Client: The target is a PilZ domain-containing protein from Novosphingobium, with this sequence: MTTGRRGNGRLHVRLPARLVTHTATRQVVLSDLSCNGARVLMHEPLAIGCEVVLEWDRFDAFGTVVWCHADRSGIAFIDPVEKAVLIATRALDDRARLPQDRELVRQVAKRWVEGSARL

The starting minibinder is: SVIFDSKNPSEEDLREMRRILREAVARPEGEPVTVILIVNGVVADLNFYLRDGKLVMAIEFKNPPPPIETFDLKALGLQ

Structure prediction before any mutation:
């Protein structure tokens, strides 16, 4: 019989998310999610100990920033996120890989670059 | 990394993109400036760098989509 590794259920994703603090809301990228925490990518770090709500799609989780390194930050959740949320988050990440949606991103990226030249 | 999250950039967004492109061309050849673009829930890394006197935009996504097969329902007798 194999032993379960319940605390090691970690998703690797790349999804848009937001960090809501007392003073601001920041766009971030959710890169890892477990029942007990998350890793996000953000432009400018928040202070360690900062209380945040992480919001992605229809979900949220309350926690604190526990580490920062370069543009990556770790969040420890106050209350564990349910496994059903992890399953649903995996499905969101799977859908973000559709070829039509990626082609739209390429078209939009070109619009940003070309538009910047017309200023 | 700066994060852009609009299909239709405003004039302010375009000014920010212009600053990023100026930064990229000021760096040594091949050294990228990376920004993130989000469109309809899809996240891409945009890597801008000089190569052979041109600006390259290399667009990276997480993992290619899984392979799929599609079938005609009538051909399988399911309609």
């Amino acid at each position: 019989m194999t032993t379960g590794r319940r605390g090691n259920g970690r998703l690797h994703v790349r999804l848009p998310a937001r960090l809501v603090t007392h003073t601001a809301t920041r766009q971030v990228v959710l890169s890892d999610l477990s029942c007990n925490g998350a890793r996000v990518l953000m432009h400018e770090p928040l202070a360690i100990g900062c209380e945040v709500v992480l919001e992605w799609d229809r979900f949220d989780a309350f926690g604190t920033v526990v580490w920062c390194h370069a543009d990556r930050s770790g969040i420890a959740f106050i209350d564990p996120v349910e496994k059903a949320v992890l399953i649903a988050t995996r499905a969101l990440d799977d859908r973000a890989r559709l070829p039509q949606d990626r082609e739209l991103v390429r078209q939009v990226a070109k619009r940003w670059v070309e538009g910047s030249a017309r200023l | 990394s700066v994060i852009f999250d609009s299909k239709n950039p405003s004039e302010e967004d375009l000014r920010e993109m212009r600053r990023i492109l100026r930064e990229a061309v000021a760096r040594p050849e091949g050294e990228p400036v990376t920004v993130i673009l989000i469109v309809n829930g899809v996240v891409a890394d945009l890597n801008f760098y000089l190569r052979d006197g041109k600006l390259v935009m290399a667009i990276e996504f997480k993992n290619p989509p899984p392979p799929i097969e599609t079938f005609d329902l009538k051909a399988l007798g399911l309609q």

Consultant: All structures and binding effects here are computed, not measured.

Client: The binder's K7 touches target V108 and hydrogen-bonds to R111 through its backbone, while its R15 rests on target L119. If we make K7Q and R15L, do we lose affinity?

Consultant: No, predicted affinity is kept. Both replacements keep those contacts, so neither charge seems necessary. The start remains the baseline, which changes only when a mutant beats it.

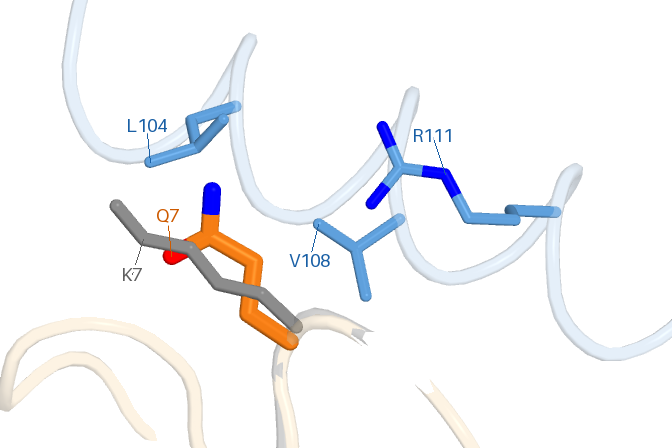
K7Q near target V108 and R111, with the old side chain gray, the new one orange and target residues blue. Only one of the repeated predictions is pictured each time, with dashes for its possible hydrogen bonds; the text follows the consensus of the predictions, so the two can differ.

Client: Binder V42, on the second strand, touches target A96 and V105. Can you tell me whether V42L damages the interface?

Consultant: No, predicted binding holds. Leucine keeps V105 and trades A96 for R97, D101 and R102, with no net benefit.

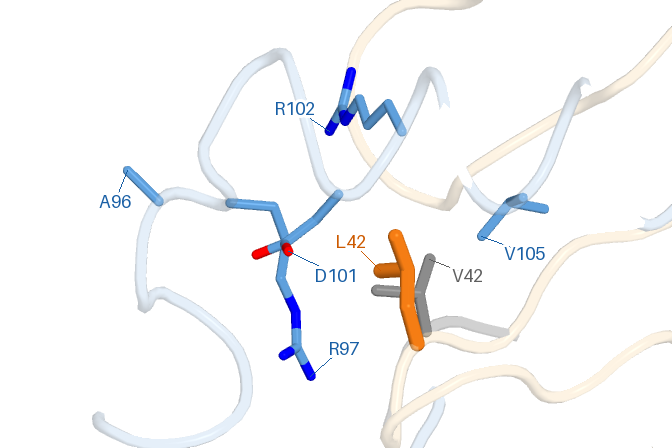
V42L among target A96, R97, D101, R102 and V105.

Client: Binder V2 touches target H43, and binder V43 sits against target R14, L15 and V29. Is the V2I/V43P mutant predicted to bind better?

Consultant: No, far worse, with no reliable binding pose. Proline may disrupt the second strand's backbone hydrogen bonding, though the swaps aren't separated.

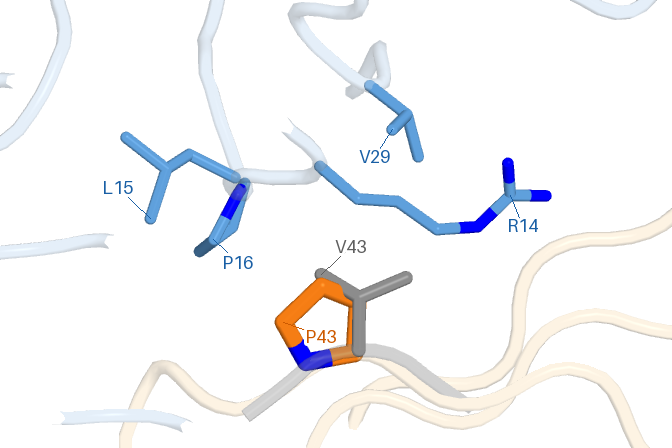
V43P beside target R14, L15, P16 and V29.

Client: Binder M57 touches target A109 and K110. Binder K62 contacts target V13, R14 and R102 and forms a salt bridge with D93. Is M57V with K62R a gain in affinity?

Consultant: No, predicted affinity is about unchanged. Valine only grazes target V113, while arginine keeps the salt bridge and hydrogen-bonds to target H12's backbone. Either positive residue seems to fit.

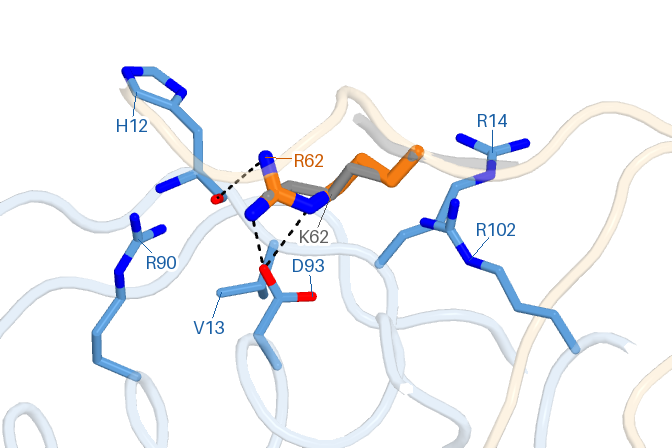
K62R near target H12, R14 and D93.

Client: The binder's loop residue N8 hydrogen-bonds to target R111. If we make N8M, do we lose affinity?

Consultant: No, modelled affinity is kept. Methionine lies against R111 instead, perhaps making up for the lost bond.

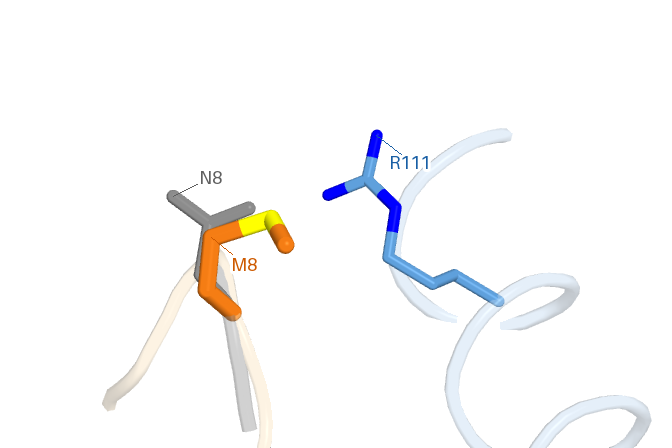
N8M beside target R111.

Client: Binder I38, on the first strand, touches target P16 and Q27, and binder K62 pairs with target D93. Would I38E with K62E damage the interface?

Consultant: Yes, predicted binding suffers severely, and no dependable pose emerges. Glutamate could spoil the nonpolar contact at 38, repel D93 from 62, or both.

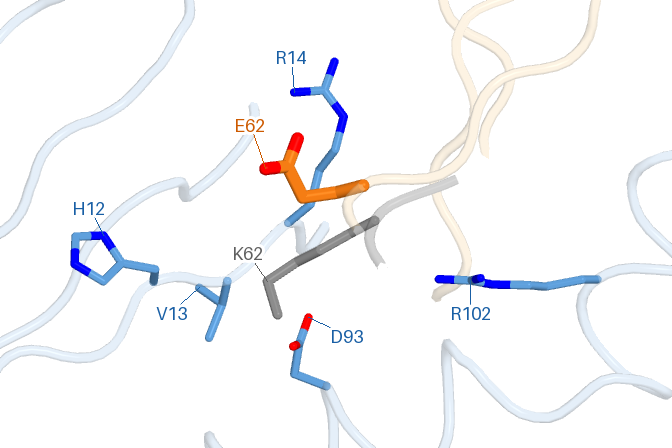
K62E near target H12, R14 and D93.

Client: The binder's helical L21 grazes target V113 and S116, and its I36 touches target V29. Is L21I/I36V predicted to be the better binder?

Consultant: No, predicted comparable. I21 settles against V113, while the shorter V36 only brushes target R14 and V29. Modest hydrophobic changes seem tolerated here.

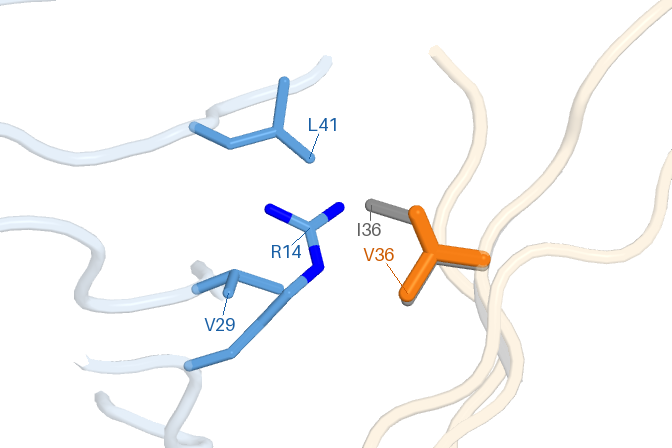
I36V beside target R14, V29 and L41.

Client: Binder N40 brushes target L104, and binder D45 forms a salt bridge with target R14. Does N40K with D45Y gain affinity?

Consultant: No, computed affinity stays about level. K40 leans on L104, and Y45 on target R14 and L41. Binder E60 picks up a salt bridge with R14, possibly compensating.

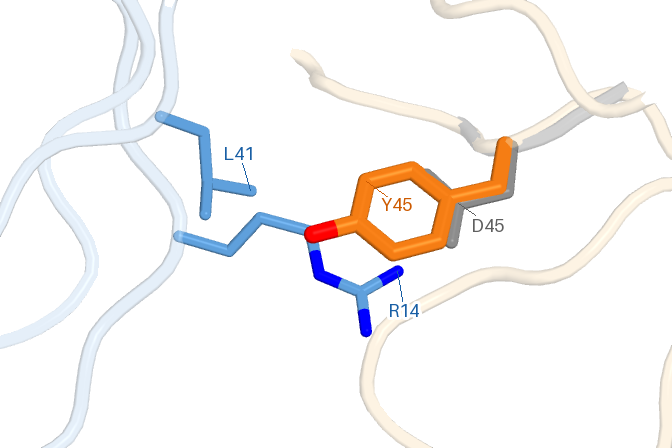
D45Y beside target R14 and L41.

Client: Binder I38 touches target P16 and Q27, while binder A44 skims target V105. If we make I38V and A44V, do we lose affinity?

Consultant: Yes, predicted affinity falls. V44 meets V105, but V38 loses Q27, as does binder I3. Shortening 38 may loosen that patch, or extra bulk at 44 may shift the fit.

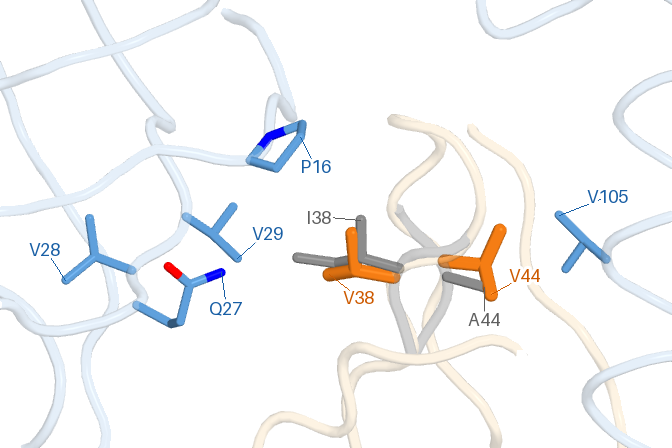
I38V and A44V with target P16, Q27 and V105.

Client: Binder I36 rests on target V29, and binder L46 on target A109. Would you expect I36P with L46H to damage the interface?

Consultant: Yes, predicted binding suffers. P36 makes no lasting target contact, while H46 still touches A109. Proline may distort the first strand, and histidine may be too polar for its spot. Either could be responsible.

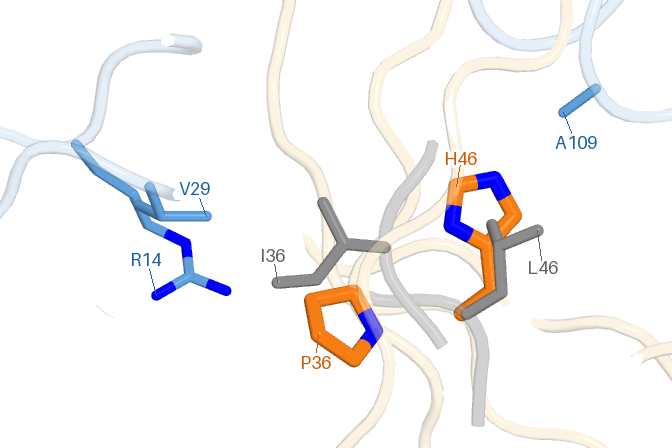
I36P and L46H with target R14, V29 and A109.

Client: Binder V2 touches target H43, and binder K7 contacts target V108 and R111. Is V2E/K7Y predicted to bind better?

Consultant: No, about the same. E2 hardly reaches H43, while Y7 adds target L104 and keeps the bond to R111. That bond uses the binder's backbone, which may explain why this position accepts varied side chains.

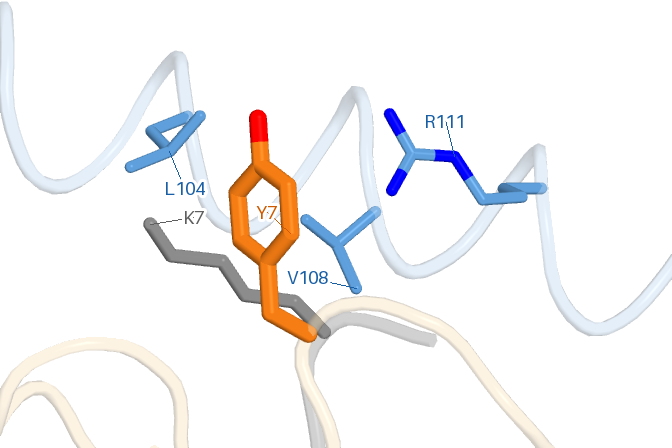
K7Y near target L104, V108 and R111.

Client: The binder's loop residue F61 lies against target R102 and V105. Is F61Y a gain-of-affinity swap?

Consultant: No, predicted affinity is essentially unchanged. Tyrosine keeps both contacts and hydrogen-bonds to R102's backbone, which may merely repay the cost of taking its hydroxyl out of water.

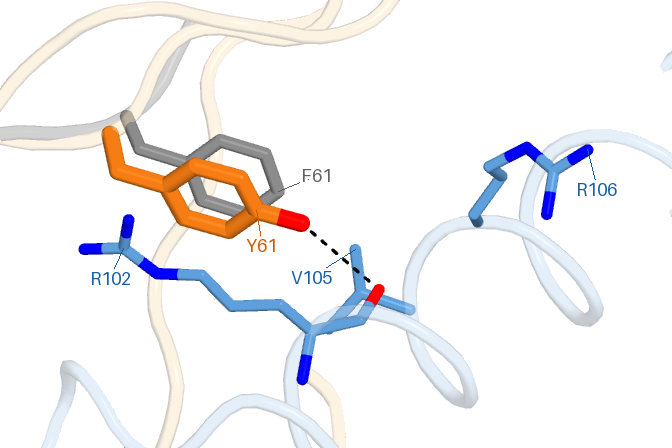
F61Y beside target R102, V105 and R106.

Client: The binder's helical R18 hydrogen-bonds to the backbone of target S116. If we make R18Q, do we lose affinity?

Consultant: No, we keep it in the model. Glutamine makes that bond too and touches target L119, so the charge appears dispensable.

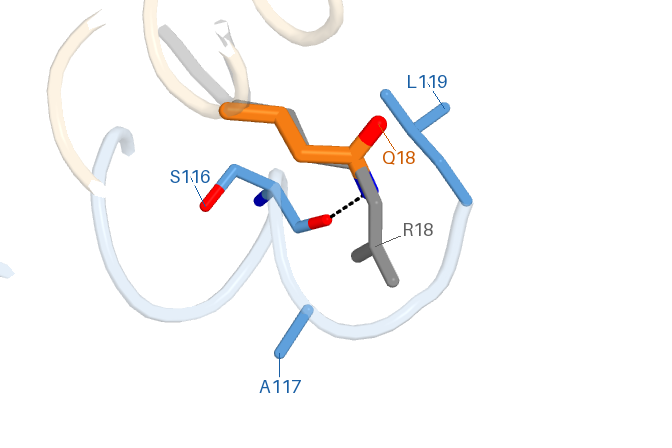
R18Q near target S116, A117 and L119.

Client: Binder R18 bonds to target S116, and binder V43 sits against target R14, L15 and V29. Does R18N with V43E damage the interface?

Consultant: Yes, predicted binding suffers badly, with no credible pose. Asparagine may be too short, but I suspect the charge placed against L15 and V29. Both mutants replacing V43 lose their pose, although each carries another swap.

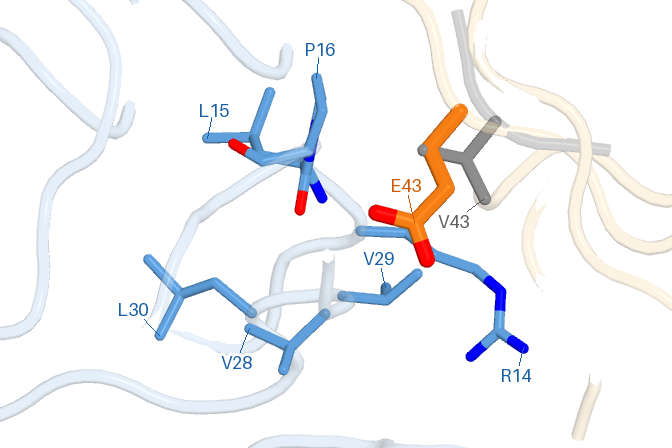
V43E, laid onto the baseline's pose, near target R14, L15 and V29.

Client: The binder's loop residue P64 only skirts target R97 and R102. Is P64L predicted to be the better binder?

Consultant: Yes, predicted better. Leucine rests against R102, probably on the nonpolar stretch of its side chain, and removing proline may also let the loop adjust. P64L becomes the baseline.

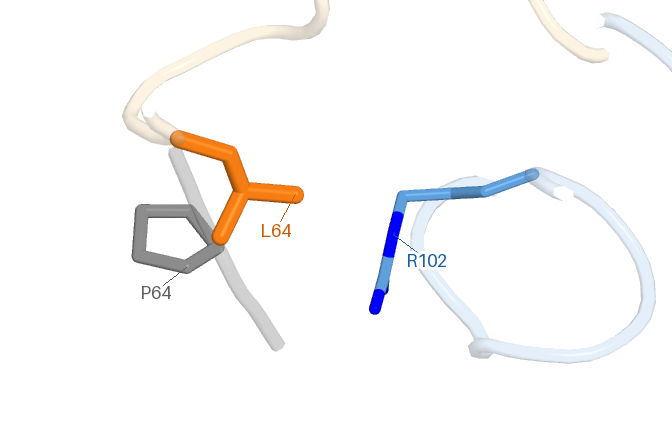
P64L beside target R102.

Client: In this baseline, binder L21 touches target V113. Is L21E a gain-of-affinity swap?

Consultant: No, it sharply reduces predicted affinity. Glutamate hydrogen-bonds to target S116, but both it and binder M17 lose V113. Since the mutant with isoleucine held up, this spot likely needs a hydrophobic side chain.

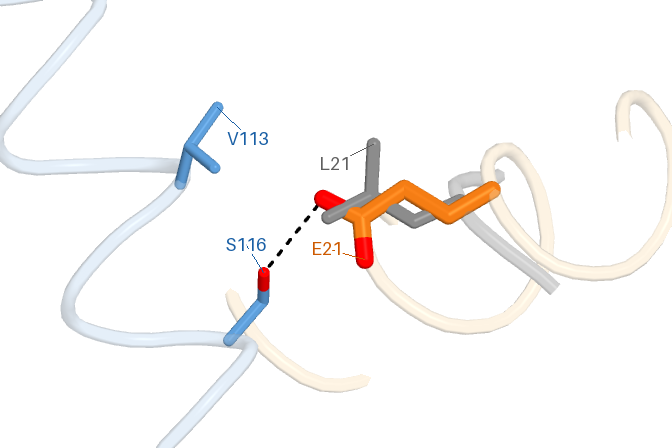
L21E near target V113 and S116.

Client: Binder K62 now bonds to target H12's backbone and pairs with D93, close to the like-charged R97. If we make K62E alone, do we lose affinity?

Consultant: Yes, predicted affinity falls. Glutamate forms a salt bridge with R97 but gives up H12 and D93. The acidic D93 may explain why lysine and arginine suit this position better.

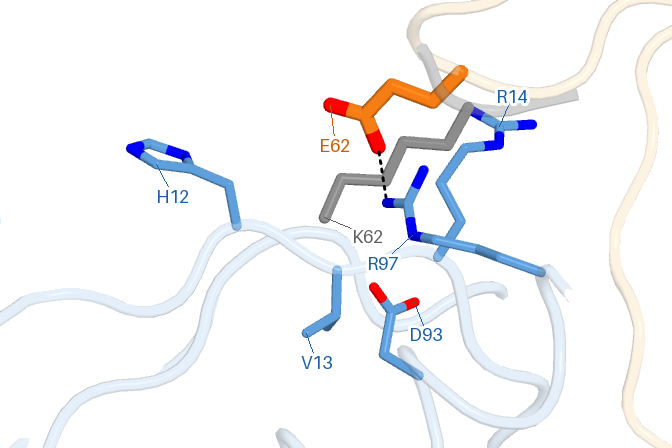
K62E among target H12, D93 and R97.

Client: Binder P67, on the fourth strand, touches target R106, and binder L76, in a loop, touches target V113 and A117. Would P67L with L76N damage the interface?

Consultant: No, it greatly benefits predicted binding. L67 spans target R102 and R106, while N76 keeps only A117. Leucine may again be covering arginine's nonpolar surface, but neither swap can take sole credit. Both join P64L in the baseline.

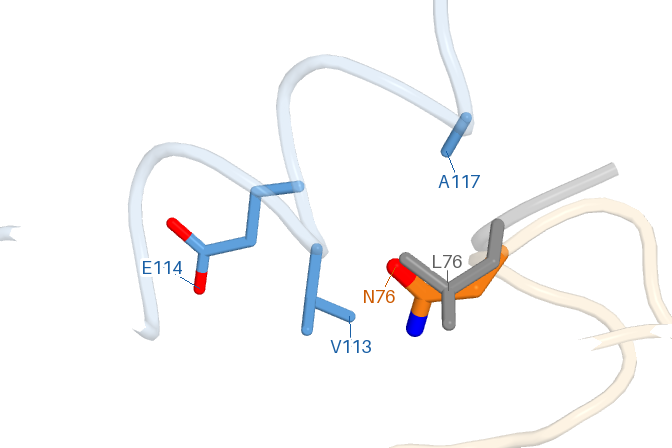
L76N near target V113, E114 and A117.

Client: Binder V39 sits against target L104, V105 and V108, and binder L64 now touches target R97 and R102. Is V39Q/L64I predicted to bind better?

Consultant: No, predicted worse. I64 keeps both contacts, while Q39 loses V105. A polar group on that hydrophobic patch is the likelier cause, though isoleucine could contribute.

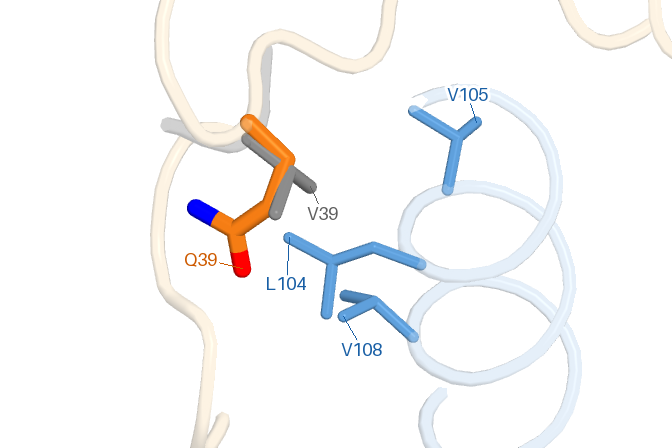
V39Q beside target L104, V105 and V108.

Client: Which design comes out best, and what does this target want?

Consultant: The best carries P64L, P67L and L76N. It is predicted to bind far better than the start, with a confidently modelled interface: SVIFDSKNPSEEDLREMRRILREAVARPEGEPVTVILIVNGVVADLNFYLRDGKLVMAIEFKNLPPLIETFDLKANGLQ

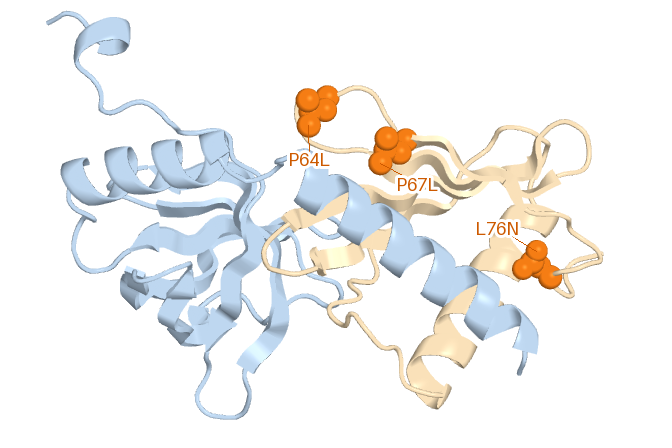
The final complex, with the target pale blue, the binder pale orange and changed side chains as orange spheres.

The predictions favor hydrophobic binder residues along the target's helix: V39 against L104, V105 and V108, L46 against A109, and leucine or isoleucine at 21 against V113. Binder F4, P9, L14 and M17 surround target W112, though their importance is untested. On the target's strands, the predictions favor binder I38 against P16 and Q27, and binder V43 against L15 and V29.

They also favor leucines at binder 64 and 67 over target R97, R102 and R106, the latter together with N76, and a positive residue at binder 62 near target D93. Binder positions 7, 8 and 15 look permissive.

Avoid glutamate at binder 21 and 62. On the less certain evidence of paired swaps, also avoid proline at 36 or 43, shortening 38, and polar or charged residues at 38, 39, 43 and 46.